The target is a replicative helicase loader/inhibitor from Priestia.

Target sequence: MKKIEVIDLLDHLSRIYLGRFKPDERTLDAWYFHLASEKKDEIFNNLKAYVAINKFPPVVSDLLSNQSNLRYFDFDKNFSSGGLDNESKD

Starting nanobody, numbered sequentially along the chain: QVQLQESGGGLVQAGGSLRLSCAASGSTISNYPVGWYRQAPGKQRELVAVIGPRFTYLADSVKGRFTISRDNAKNTVYLQMDSLRPEDTAVYYCNAIDGFENGLDYWGQGTQVTVSS

In silico complex, binder last:
């Protein structure tokens, strides 16, 4: 994601959660560190889904596609390969 | 659709000031982030400043010297550039994005800023 897109995301959260989410420049730096390698469309779609049902602002990990990773980590990866995912990529 | 027009560039002595304008037409930009980028000859385009509806960002290289502001009545974003240095010489581009509704990414044509020593 571009930095301006992360700013767009943080601004949108500020609008939705009002006084519960107050990003500053350090918030931008921290979120950009985790989101820079992510795809914009995936993160914005995750945000839309999250804010539809949650009363409290997300942390950055709530917007990552890691819900599938948590399922992998808890079931498939811990039993099949000794901890880490080593499956071949396509 | 949105059209962006930059203005206010020119030649200025080091230590001087310029104010760039990014005027939008076609739709209001008051709810979208608007950024200023610059590109010096032989360098990559870099983000200088962003203004969202509630949030601003300034690159470290321009903090304390540049200010970004918005006039919603004129549908215009301003970059106030003070204490200009020769290394601020670049073409400055205005960019507006709408990542939520339309995935839109609008660019102006650019305005030249030249800072003489």
């Amino acid at each position: 994601m571009k930095k301006i897109e992360v700013i767009d995301l943080l601004d949108h959260l500020s609008r939705i959660y009002l006084g519960r989410f107050k990003p500053d420049e350090r918030t931008l730096d921290a979120w950009y560190f985790h989101l820079a390698s992510e795809k914009k469309d995936e993160i914005f779609n995750n945000l839309k889904a999250y804010v539809a049902i949650n009363k409290f602002p997300p942390v950055v990990s709530d917007l990552l596609s890691n819900q599938s990773n948590l399922r992998y980590f808890d079931f498939d990866k811990n039993f099949s390969s000794g901890g880490l995912d080593n499956e071949s990529k396509d | 659709q949105v059209q962006l027009q930059e203005s206010g560039g020119g030649l200025v002595q080091a230590g001087g000031s310029l104010r760039l304008s990014c005027a939008a037409s076609g739709s209001t930009i008051s709810n979208y982030p608007v950024g200023w980028y610059r590109q010096a000859p032989g360098k990559q385009r870099e983000l200088v400043a962003v203004i969202g509806p509630r949030f601003t960002y300034l690159a470290d290289s321009v903090k304390g010297r540049f200010t970004i502001s918005r006039d919603n009545a004129k549908n215009t974003v301003y970059l106030q550039m003070d204490s200009l240095r020769p290394e601020d010489t670049a073409v400055y581009y205005c960019n507006a994005i709408d990542g939520f509704e339309n995935g839109l990414d609008y660019w102006g044509q650019g305005t030249q800023v030249t800072v003489s020593s």

All structures and binding outcomes here are computer predictions, and none has been measured in an experiment.

## Binder position 30

Would you keep the S30G candidate or drop it? Either way, predicted binding hardly shifts. The change strips the small polar side chain from Ser30 in CDR1. Neither version settles into a reliable pose on the target, so there are no contacts to compare. The starting design remains the parent, the design on which the next change is made.

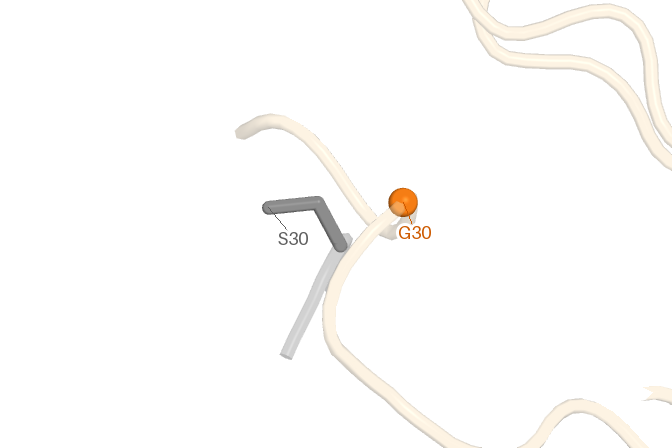
S30G is shown with the old side chain gray and the new residue orange; target residues, blue in these close-ups, are too distant to appear here. These views use one predicted model apiece and draw its polar contacts as dashes; the discussion ignores those that don't recur across predictions.

## Binder positions 30 and 50

Does S30Q+V50T leave binding intact? No, it is predicted to impair binding. Gln30 lengthens a polar side chain in CDR1, while Thr50 puts a hydroxyl in place of one of valine's methyl groups in CDR2. The pose is still uncertain, and neither change can be blamed individually. The parent stays.

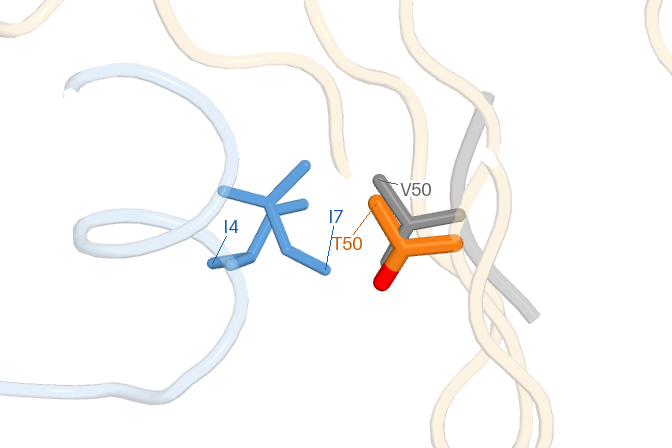
V50T is shown beside target Ile4 and Ile7.

## Binder position 95

Would N95D be considered an affinity-maturing change? No, it erodes predicted affinity. Aspartate keeps roughly the shape of Asn95, at the base of CDR3, but adds a negative charge. With no dependable pose before or after, contacts cannot explain the loss. The change is dropped.

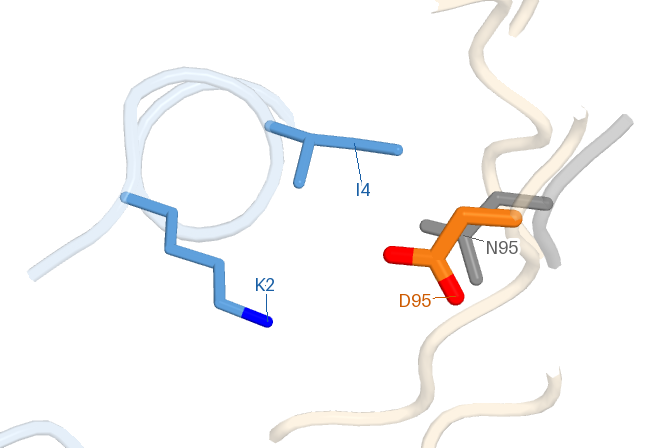
N95D is shown near target Lys2 and Ile4.

## Binder position 52

Does G52T reduce binding to the target? No, it increases predicted binding, and a credible pose emerges. Gly52 in CDR2 has no side chain to offer, whereas Thr52 hydrogen-bonds to the target's helical Asp11 and rests against it. A hydroxyl suits that carboxylate, and the branched side chain may also steady the loop. This candidate becomes the parent.

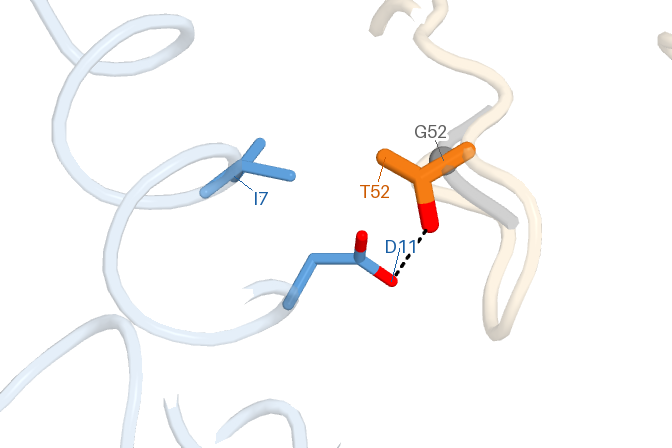
G52T is shown with target Ile7 and Asp11.

## Binder positions 54 and 95

Is R54K+N95D one to keep or to drop? Drop it; predicted binding suffers badly. In the parent, CDR2's Arg54 lies against target Ser14 and Arg15 and makes a backbone hydrogen bond to Asp11, while binder Asn95 only grazes target Ile4. The candidate has no reliable pose. Lysine keeps the charge without arginine's broad, flat tip, but N95D has already hurt an earlier parent, so the damage cannot be pinned on Lys54.

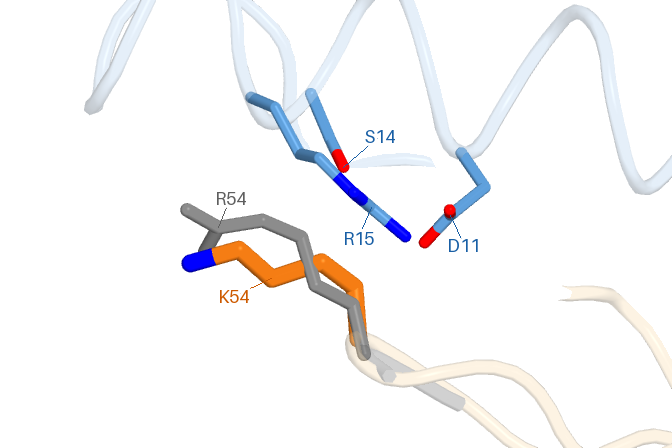
R54K is shown with target Asp11, Ser14 and Arg15.

## Binder positions 99 and 105

Does binding survive G99K+D105N? Yes, in the prediction it is essentially untouched. Both changes make CDR3 more positive. Lys99 keeps the backbone hydrogen bond from Gly99 to target Asp8, and Asn105 gives up the faint contact of Asp105 with target Lys2.

The pose does shift. Binder Thr52 loses its hold on target Asp11, binder Pro33 moves from Asp8 to Asp11, and binder Phe55 picks up target Asp24 and Leu28. These gains and losses appear to cancel, and the parent stays.

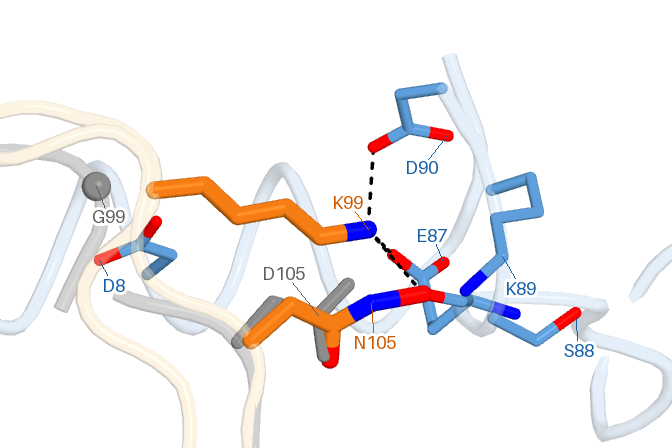
G99K+D105N is shown with the old binder laid onto the new pose, alongside target Asp8, Glu87, Ser88, Lys89 and Asp90.

## Binder position 55

Would F55Y count as maturing affinity? No, computed affinity falls. Phe55 in CDR2 nestles against target Ile7, Leu10 and Asp11 on the helix and Pro23 in a nearby loop. Tyr55 retains only Pro23. The added hydroxyl probably fits poorly in this largely nonpolar site and displaces the ring. Phe55 stays in the parent.

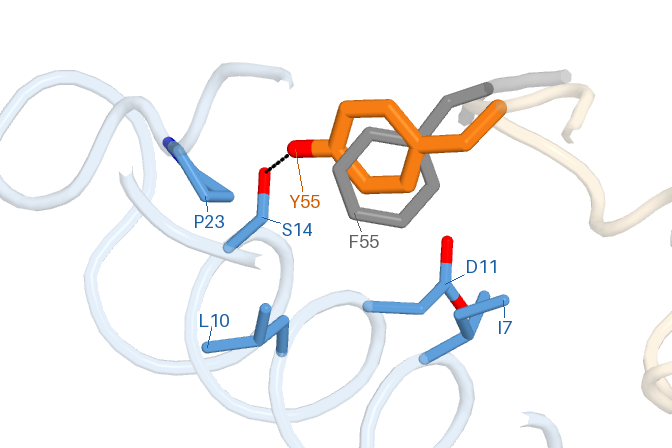
F55Y is shown with target Ile7, Leu10, Asp11, Ser14 and Pro23.

## Binder position 99

Does G99V weaken binding? No, predicted binding holds. Val99 preserves the bond to target Asp8, as lysine does, which makes sense for a bond formed by the backbone. It also reaches target Phe44, but binder Phe55 loses touch with target Leu10. With no net gain, the parent keeps Gly99.

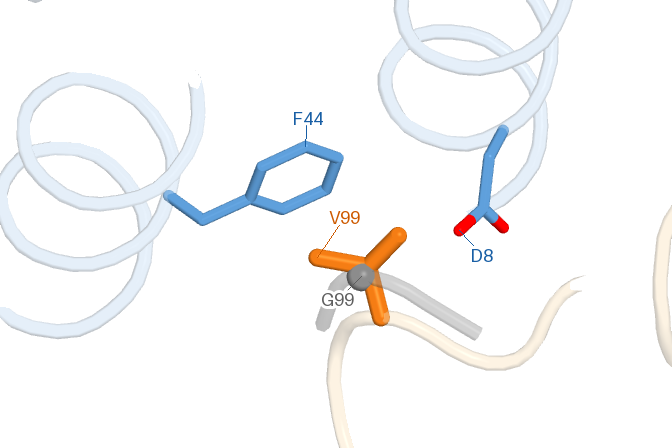
G99V is shown with target Asp8 and Phe44.

## Binder position 35

Would you keep G35Y or drop it? Drop it; modelled binding suffers greatly. Gly35, at the end of CDR1, just brushes target Ile4, and with Tyr35 the pose becomes unreliable. The likely reason is that there is no room for a large ring here. A glycine that contributes little contact can still matter by leaving space.

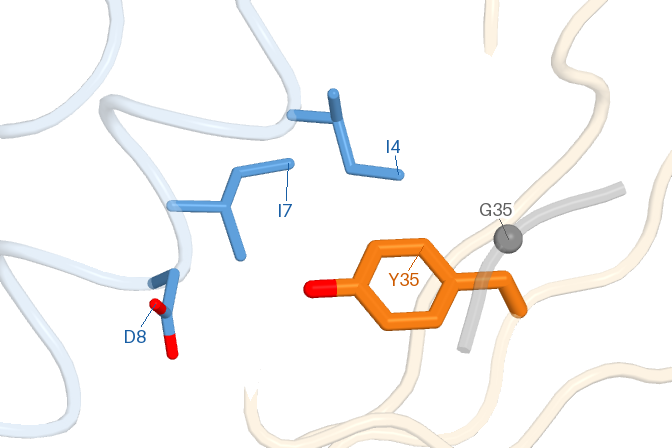
G35Y is shown with target Ile4, Ile7 and Asp8.

## Binder positions 55 and 101

Does F55I+E101Y leave binding intact? Yes, and it is predicted to improve it. Ile55 covers the same target residues as Phe55, namely Ile7, Leu10, Asp11 and Pro23, so this site does not require a ring. In CDR3, Glu101 has no lasting partner, whereas Tyr101 leans on target His12.

Binder Phe100 also gains target Ile16, and binder Asp98 no longer sits close to the like charge of target Asp8. Neither change is tested alone, so the credit belongs to the pair, and both pass into the new parent.

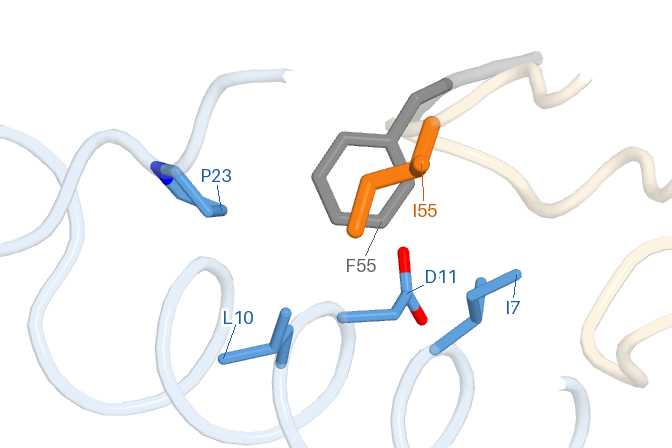
F55I is shown with target Ile7, Leu10, Asp11 and Pro23.

## Binder position 55 again

Would I55R be considered affinity-maturing? No, it sharply erodes predicted affinity. Arg55 hydrogen-bonds to the backbone of target Pro23 but abandons the packing that Ile55 provides. Binder Thr52 stops packing on target Asp11, and binder Arg54 trades its backbone bond to that residue for simple contact. Binder Asp105 also comes near the like-charged target Glu5.

Taken with the tyrosine result, this suggests that the site prefers a wholly nonpolar side chain. The parent keeps Ile55.

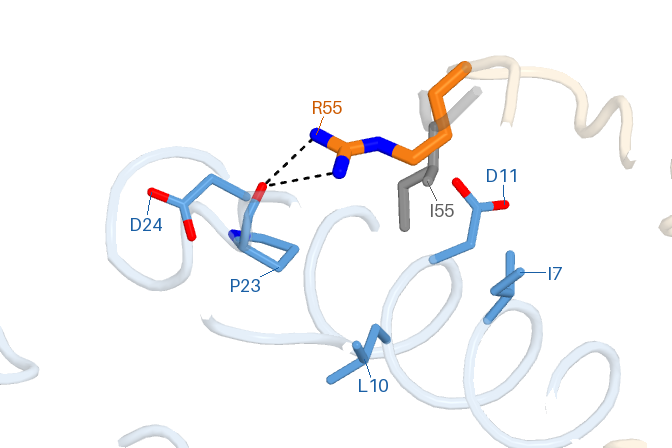
I55R is shown with target Ile7, Leu10, Asp11, Pro23 and Asp24.

## Binder position 57

Does Y57I reduce binding to the target? Yes, it greatly reduces predicted binding. Tyr57 in CDR2 spreads over target Lys3, Ile7 and Leu28 and hydrogen-bonds to Lys3. With Ile57, no trustworthy pose remains. Isoleucine removes both the ring and the hydroxyl, so this candidate alone cannot tell which matters. Tyr57 stays.

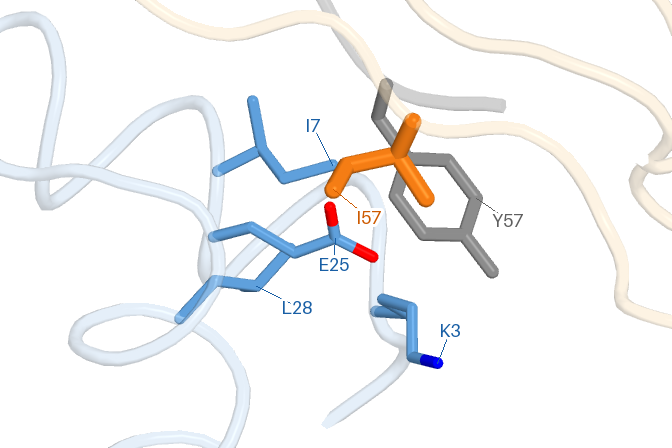
Y57I is shown with target Lys3, Ile7, Glu25 and Leu28.

## Binder position 33

Should P33A be kept or dropped? Keep it; predicted binding improves by a large margin. Ala33 in CDR1 sits against target Asp8, just as Pro33 does. Elsewhere, binder Tyr101 leaves target His12 and binder Asp98 returns to the vicinity of target Asp8, so the contacts do not explain the gain. Removing proline's ring may let the backbone settle more comfortably. This candidate is the new parent.

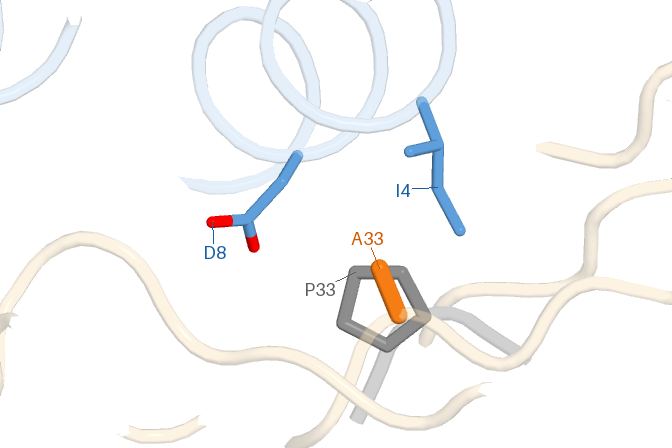
P33A is shown with target Ile4 and Asp8.

## Binder position 57 again

Does Y57F leave binding intact? Yes, modelled binding is about the same. In this parent, Tyr57 rests on target Lys3, Ile7 and Leu28 without the earlier hydrogen bond, and Phe57 matches that packing. Set beside the isoleucine result, this points to the broad aromatic ring as the important feature. The parent retains tyrosine.

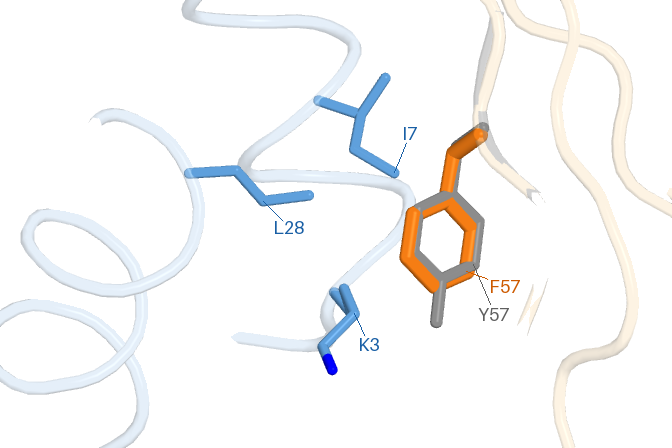
Y57F is shown with target Lys3, Ile7 and Leu28.

## Binder position 53

Is P53L an affinity-maturing change? No, predicted affinity stays flat. Leu53 in CDR2 lies against target Arg15 as Pro53 does, so either nonpolar side chain seems adequate. Binder Tyr101 regains target His12 with no evident benefit, and the parent is unchanged.

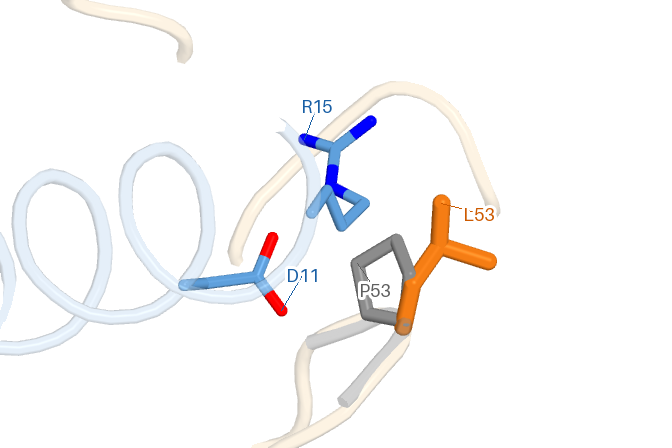
P53L is shown with target Asp11 and Arg15.

## Binder position 100

Does F100L reduce binding? No, computed binding holds. Phe100 in CDR3 touches target His12, Ile16, Leu47 and Lys48, with a backbone hydrogen bond to Lys48. Leu100 keeps all of this except Ile16 and picks up target Phe44, while binder Tyr101 again meets target His12. The site appears to accept either bulky hydrophobic residue, and the parent keeps Phe100.

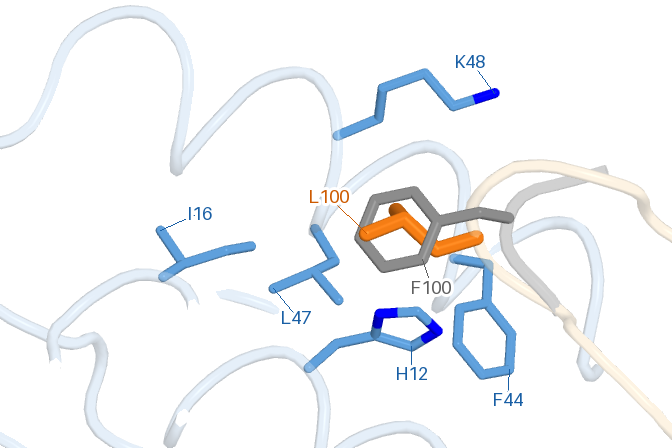
F100L is shown with target His12, Ile16, Phe44, Leu47 and Lys48.

## What the target wants

The best design carries P33A+G52T+F55I+E101Y. It is predicted to bind far better than the start, with a confidently modelled interface.

Final sequence: QVQLQESGGGLVQAGGSLRLSCAASGSTISNYAVGWYRQAPGKQRELVAVITPRITYLADSVKGRFTISRDNAKNTVYLQMDSLRPEDTAVYYCNAIDGFYNGLDYWGQGTQVTVSS

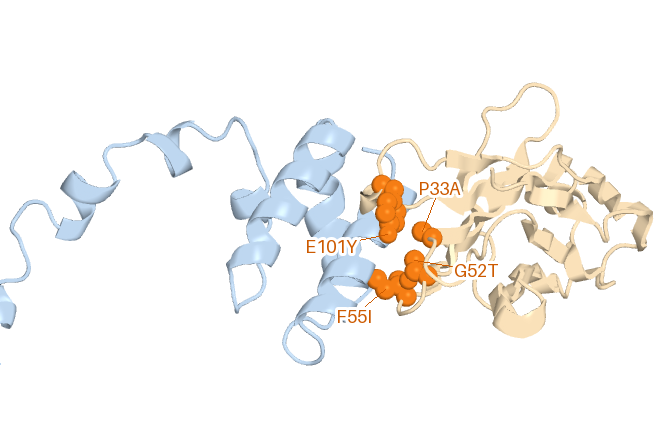
The final complex is shown with the target pale blue, the binder pale orange and the side chains that differ from the start as orange spheres.

The predictions favor a binder that follows the target's helix from Lys3 to Ile16, with CDR2 carrying much of the contact. Target Asp11 is held by the small hydroxyl-bearing Thr52 and the backbone of Arg54. Binder position 55 suits a nonpolar residue against target Ile7, Leu10 and Pro23, and position 57 an aromatic ring across Lys3, Ile7 and Leu28. Binder Val50 and Ile97 add hydrophobic cover around target Ile4.

In CDR3, position 100 suits phenylalanine or leucine between target His12 and Leu47, while position 99 bonds to target Asp8 through its backbone and tolerates varied side chains. Tyr101 arrives in a favorable pair but has no steady contact in the final model. At the edge, the binder's framework Lys63 forms a salt bridge with target Glu25. In CDR1, the predictions prefer alanine to proline at 33 and glycine to tyrosine at 35.

They argue against a polar or charged tip at binder position 55, losing the ring at 57, bulk at 35 and aspartate at 95.